User: The target is the ribonuclease VapC from Spirosomataceae, and the starting design is a 68-residue minibinder.

Target sequence: MVIDTSLLIEHLRATDKTQTTLATLPSGVAFFVSSITIYELYCGVKQPSHAIDIERLIKRITELPFDKLVAIQAGLIYSQLKRKNKMIGTGDILIAATALVYNQPVKTLNVKDFSRIDGLHLL

Starting design: SLEEVRRLLRAIDANIRLIPLLLEQIKRDAADGEDTAPEILRFIRVLLRQIRRNAARAERAYEEIRSQ

In silico complex, binder last:
Amino acid sequence: MVIDTSLLIEHLRATDKTQTTLATLPSGVAFFVSSITIYELYCGVKQPSHAIDIERLIKRITELPFDKLVAIQAGLIYSQLKRKNKMIGTGDILIAATALVYNQPVKTLNVKDFSRIDGLHLL
Amino acid sequence: SLEEVRRLLRAIDANIRLIPLLLEQIKRDAADGEDTAPEILRFIRVLLRQIRRNAARAERAYEEIRSQ
Repeated sequence: MVIDTSLLIEHLRATDKTQTTLATLPSGVAFFVSSITIYELYCGVKQPSHAIDIERLIKRITELPFDKLVAIQAGLIYSQLKRKNKMIGTGDILIAATALVYNQPVKTLNVKDFSRIDGLHLL
Repeated sequence: SLEEVRRLLRAIDANIRLIPLLLEQIKRDAADGEDTAPEILRFIRVLLRQIRRNAARAERAYEEIRSQ
């Protein structure tokens, strides 16, 4: 499954990391992150300890690269949502495109936004 | 239908693309002293089973097109 930025932010901010949505996910399932999620996490770095926490969190999660197939899929999603007048954030479009290209469901706290994307499986 | 065949082939391609990324993750984790190979290999086996199932479905769907 692709872990959206929202789950990782919740986990990074939590005092009790055993109570986060990320911590409740079943073991033995492969977790993935988009390269866009990595970018978004580092946009929030305000001090060196934040970058250390991000690196520790993501080193055990497999990154799905942003390539030409993901770019094409993201452009198609953008066009569809614009025609429907249901636009969502660019980061969410890029994450969803990654998940569609790799045929993975998405886990997110922002279900409303991701639910606008046809063919995307949400957990 | 031809759309179903195309959908199944895309699903196969998606699963194939995950495998080298997962193998690299095993390698990186081993460099950090973590043995993640048993878990990751189990997931790869799931992906391979899905590839096999989708290939069989695509063959059947294609044969139905040819018999019409």

How does the binder sit?

Model: All structures and binding outcomes here come from computation, not measurement. The binder's first helix makes most of the interface. Its Ala14, Arg17, Leu18, Leu21 and Leu22 cover a largely hydrophobic patch around the target's Phe32, Pro65 and Tyr102. Further along, its Gln25 hydrogen bonds to the target, while its Asp29, Asp32 and loop residue Glu34 form salt bridges with the target's Arg60. From the second helix, Phe43 rests against the target's Ala30 and Phe32.

User: What happens with Ala14 to Gly in the binder's first helix?

Model: Computed binding goes up. Ala14 lies against the target's Tyr102 and Asn103, whereas glycine only grazes that area. The binder's Asn15 gains a hydrogen bond to Asn103, and its Leu18 and Asp32 now pack against the target's Leu64 and Lys59, respectively. Removing the methyl group may let the helix settle more favorably. This variant becomes the working design.

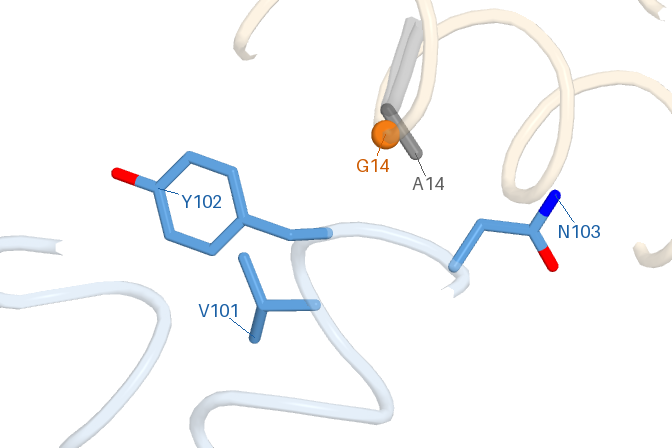
Ala14 to Gly, with the old side chain in gray, the new residue in orange, and the target's Val101, Tyr102 and Asn103 in blue. Throughout, dashed lines are the polar contacts of just the one model drawn; a bond that most other predictions lack is treated as absent in the text.

User: What about Asn15 to Tyr with Leu21 to Tyr?

Model: Predicted affinity decreases sharply, and the binder cannot be placed reliably. In the working design, Asn15 hydrogen bonds to the target's Asn103 and Leu21 fits against its Pro65 and Tyr102. Tyrosine may be too bulky at either site, but the effects cannot be separated.

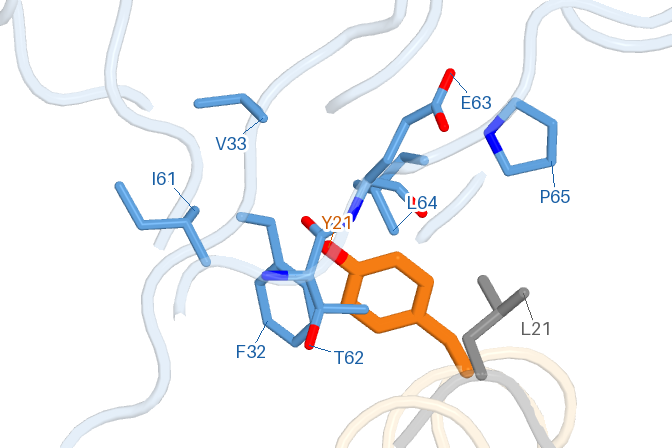
Leu21 to Tyr, laid onto the earlier design's pose, near the target's Phe32, Leu64 and Pro65.

User: How does Leu22 to Arg with Asp29 to Leu fare?

Model: The modelled interaction gets much weaker, with no dependable bound arrangement. Leu22 ordinarily covers the target's Phe32, and Asp29 pairs with its Arg60. Putting a charge against an aromatic patch and removing an acid beside arginine are both plausible causes.

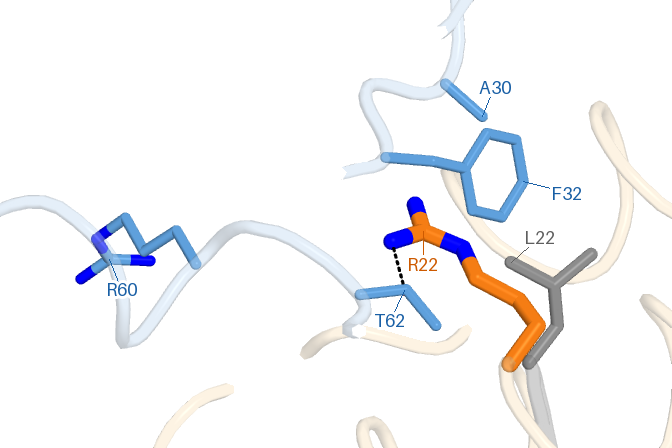
Leu22 to Arg beside the target's Ala30, Phe32, Arg60 and Thr62.

User: And Leu22 to Phe alone?

Model: Predicted binding is essentially unchanged. The ring keeps contact with the target's Phe32 and reaches its Ala30. However, the binder's Leu18 leaves the target's Leu64, Phe43 leaves Phe32, and Gln25 loses its hydrogen bond to the target's Thr62. The gains and losses may cancel, and the working design keeps leucine.

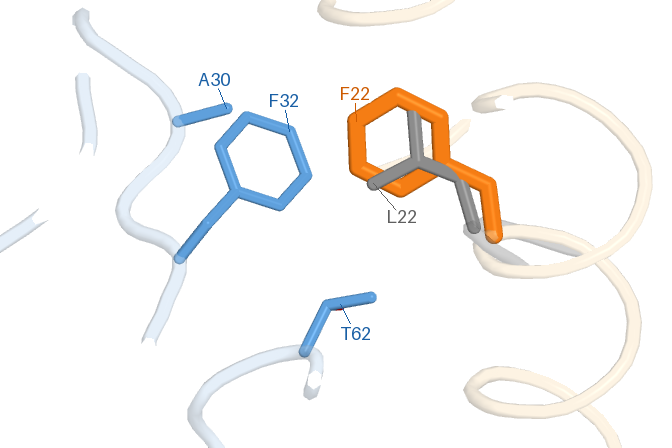
Leu22 to Phe with the target's Ala30, Phe32 and Thr62.

User: What do Leu21 to His and Asp32 to Asn do?

Model: Together they are predicted to impair binding. His21 touches the target's Leu64 and Pro65 but gives up Tyr102. Neutral Asn32 loses the aspartate's salt bridges to the target's Lys59 and Arg60. The binder's Asp29 also lets go of Arg60, although its Glu34 trades packing for a salt bridge there. Poorer charge pairing, a more polar residue on the hydrophobic patch, or both could be responsible.

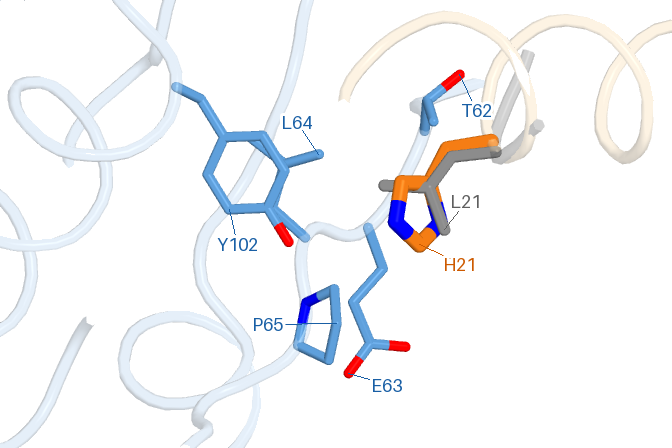
Leu21 to His near the target's Leu64, Pro65 and Tyr102.

User: What about Asp32 to Glu with Phe43 to Thr?

Model: Computed binding goes down. The longer acid keeps the salt bridge to the target's Lys59 but misses Arg60. Thr43 retains the target's Ala30 but not Phe32, while the binder's Leu22 picks up the target's Thr62. Side-chain length may matter as well as charge at position 32, though this variant isolates neither edit.

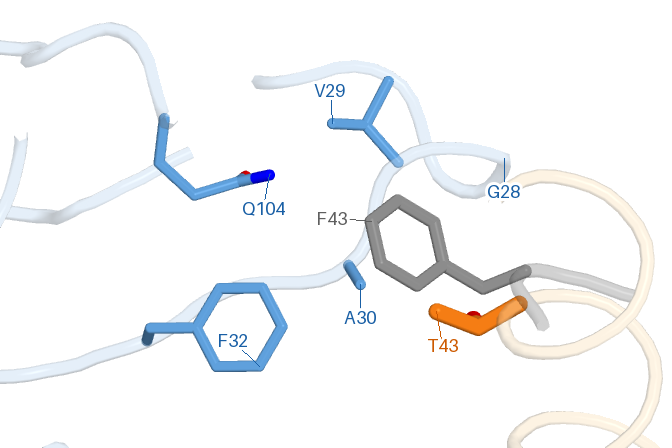
Phe43 to Thr near the target's Gly28, Ala30 and Phe32.

User: And Ile12 to Val, in the first helix?

Model: Predicted affinity stays about the same. Neither side chain makes lasting contact with the target, so trimming one carbon probably goes unnoticed at the interface. Ile12 stays.

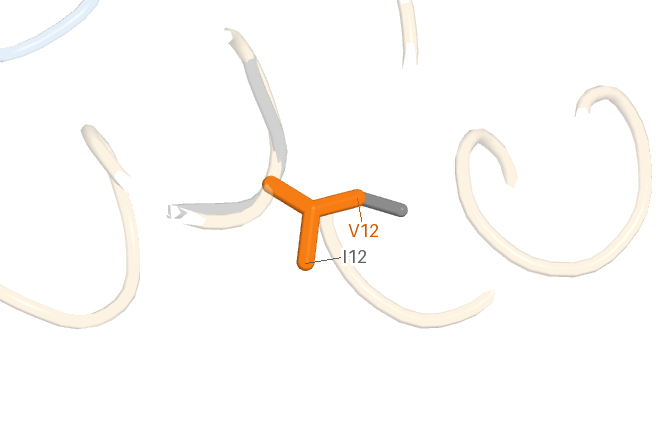
Ile12 to Val, with no target residue close enough to draw.

User: How about Gln25 to Tyr with Glu34 to Tyr?

Model: Predicted binding is greatly reduced, and the binder's position becomes uncertain. Gln25 normally hydrogen bonds to the target's Thr62 and the backbone of its Lys59, while Glu34 leans on its Arg60. A rigid ring may be unable to replace glutamine's flexible amide, but the loop edit could contribute too.

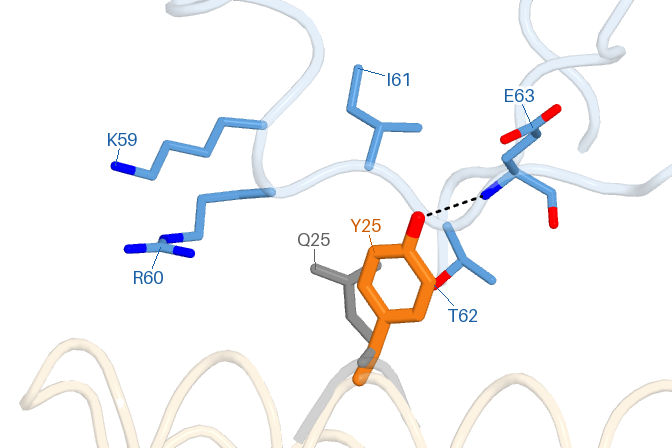
Gln25 to Tyr beside the target's Lys59, Arg60 and Thr62.

User: What does Asn15 to Leu do alone?

Model: The modelled interaction gets weaker. Leucine still touches the target's Asn103, but its side chain cannot hydrogen bond. The binder's Leu18 and Asp32 also stop packing against the target's Leu64 and Lys59. Since leucine and asparagine are similar in size, the polar amide appears to be what matters.

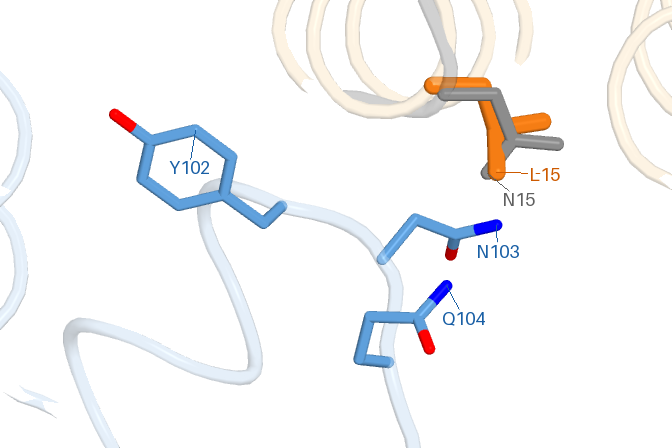
Asn15 to Leu with the target's Tyr102, Asn103 and Gln104.

User: And Asn15 to Leu combined with Leu18 to Ala?

Model: Predicted affinity decreases relative to the working design. The hydrogen bond to the target's Asn103 again gives way to simple packing. Leu18 reaches the target's Phe32, Leu64, Tyr102 and Gln104, whereas alanine reaches only Phe32. The binder's Phe43 also leaves Phe32, and its Leu22 gains the target's Thr62. Because the edit at position 15 is unfavorable alone, the alanine need not be to blame.

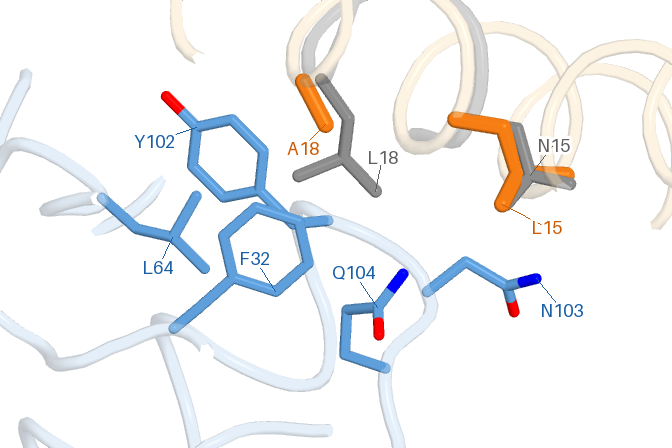
Leu18 to Ala and Asn15 to Leu near the target's Phe32, Leu64, Tyr102 and Asn103.

User: What about Leu18 to Ala with Phe43 to Gly?

Model: This pair is predicted to improve binding. Ala18 keeps only the target's Phe32, and Gly43 merely brushes its Gly28, Val29 and Ala30. The binder's Leu22 now also rests on the target's Ala30 and Thr62, although Gln25 loses its hydrogen bond to Thr62. Shrinking both side chains may let the helices reseat, but the contacts do not fully explain the result, and neither edit can take sole credit. Both join Gly14 in the working design.

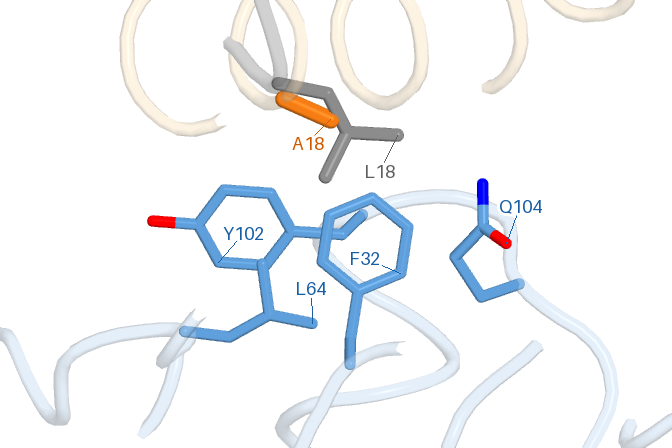
Leu18 to Ala with the target's Phe32, Leu64, Tyr102 and Gln104.

User: How do Arg42 to Asn and Val46 to Gln, in the second helix, compare?

Model: Computed binding holds roughly level. Either residue at position 42 lies against the target's Gly28, and either at position 46 only skims it. Glycine offers no side chain to complement, which may explain the tolerance. Neither edit is kept.

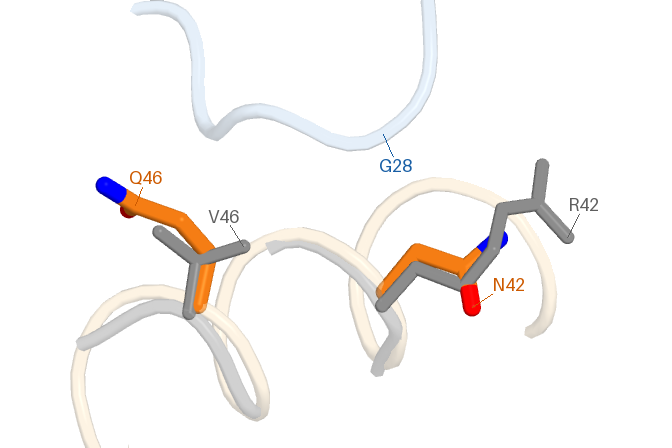
Arg42 to Asn and Val46 to Gln near the target's Gly28.

User: What happens with Asn15 to Gln and Gln25 to Tyr?

Model: Computed binding goes down steeply, leaving no trustworthy model of the complex. The replaced residues hydrogen bond to the target's Asn103 and Lys59 backbone, respectively. Both variants containing Tyr25 fare very poorly, which casts suspicion on that ring, though the extra length of Gln15 could also disturb the fit.

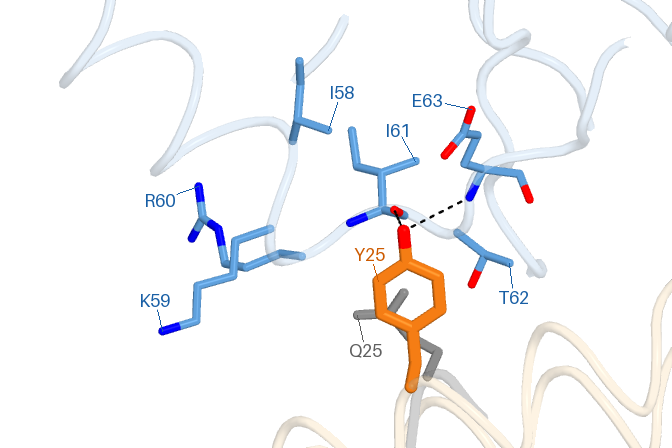
Gln25 to Tyr near the target's Ile58, Lys59, Arg60 and Thr62.

User: And Leu21 to Arg with Asp32 to Thr?

Model: These edits are predicted to impair binding severely, and no convincing placement emerges. Leu21 in the working design nestles among the target's Leu64, Pro65 and Tyr102, probably a poor setting for a charge. Threonine, meanwhile, cannot reproduce Asp32's salt bridges to the target's Lys59 and Arg60. Either change could account for the drop.

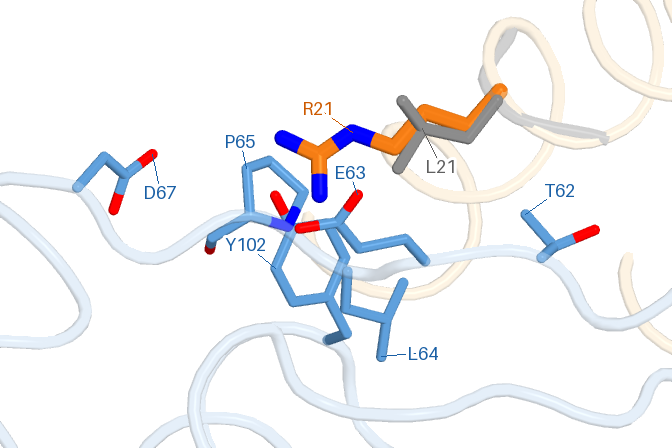
Leu21 to Arg, laid onto the earlier design's pose, near the target's Leu64, Pro65, Asp67 and Tyr102.

User: What about Glu34 to Ile in the loop, with Leu48 to Arg in the second helix?

Model: Predicted affinity increases. Isoleucine lies against the target's Arg60 as glutamate does, and the binder's Asp32 gains packing there. Glu34 has no steady salt bridge in the design being edited, so a hydrophobic group against arginine's carbon chain may serve better. Position 48 makes no stable target contact either way, but its contribution cannot be excluded. Both edits enter the working design.

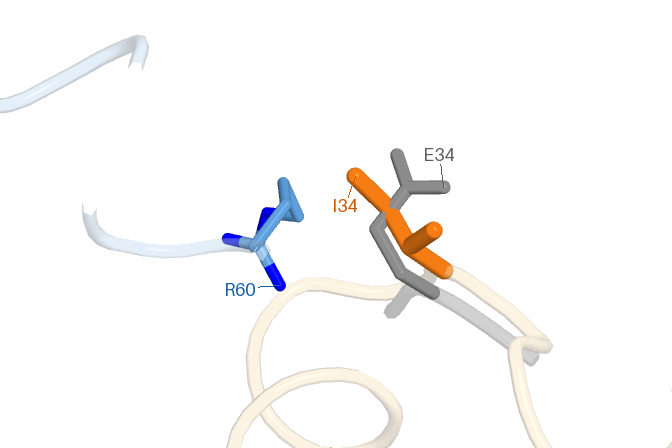
Glu34 to Ile beside the target's Arg60.

User: How does Arg53 to Glu with Glu63 to Ala fare?

Model: The modelled interaction is about as strong as before. Both positions are in the binder's second helix and neither engages the target, which probably explains why the altered charges matter little. The working design stays as it is.

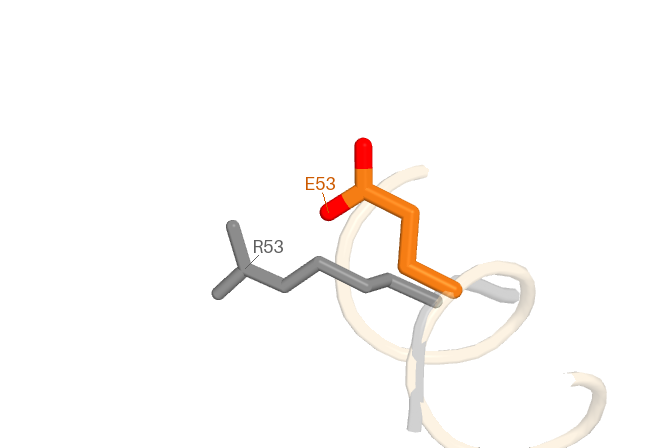
Arg53 to Glu, with no target residue near enough to show.

User: And Ile16 to Thr with Ser67 to Ala?

Model: Predicted binding is practically unchanged. These residues, in the first and second helix respectively, have no persistent target contact before or after the edits. Neither is carried forward.

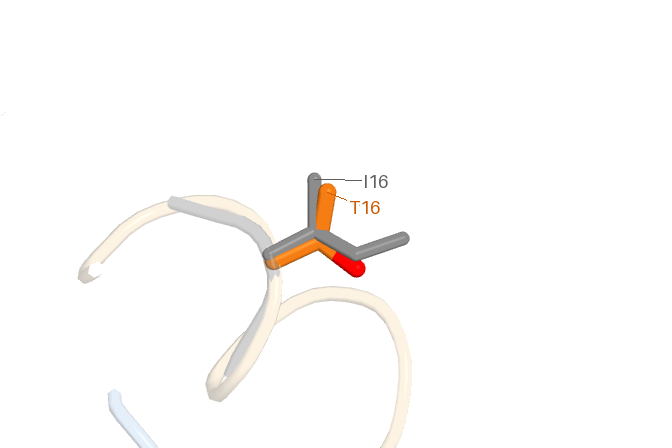
Ile16 to Thr, with no target residue within drawing range.

User: Which design is best overall?

Model: It is the working design carrying Ala14 to Gly, Leu18 to Ala, Glu34 to Ile, Phe43 to Gly and Leu48 to Arg. Its predicted binding is greatly improved over the start, and its interface is modelled with confidence.

Final design: SLEEVRRLLRAIDGNIRAIPLLLEQIKRDAADGIDTAPEILRGIRVLRRQIRRNAARAERAYEEIRSQ

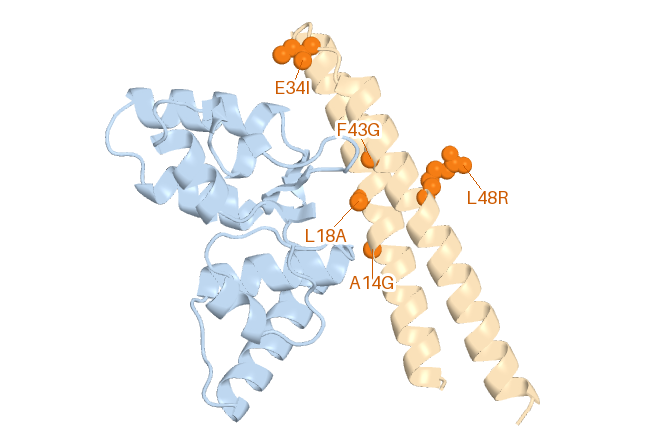
The whole final complex, with the target pale blue, the binder pale orange, and side chains that differ from the start as orange spheres.

User: What does this target want from a binder?

Model: The predictions favor a helix with a hydrophobic middle and polar anchors on either side. The binder's Leu21 and Leu22 cover the patch around the target's Phe32, Leu64, Pro65 and Tyr102, with phenylalanine also tolerated at position 22. Its Asn15 and Gln25 supply amides that hydrogen bond to the target's Asn103 and Lys59 backbone. Its Asp29 and Asp32 offer short acids to the basic area formed by the target's Lys59 and Arg60, while position 34 can be hydrophobic.

They also favor small residues around that middle: glycine at binder position 14, and alanine at 18 together with glycine at 43. More contact from a given side chain is therefore not always better.

They disfavor replacing Asn15 with leucine. Less certainly, because the evidence comes from paired edits, they argue against tyrosine at binder positions 15, 21 or 25, histidine at 21, arginine at 21 or 22, and replacing the aspartates at 29 and 32.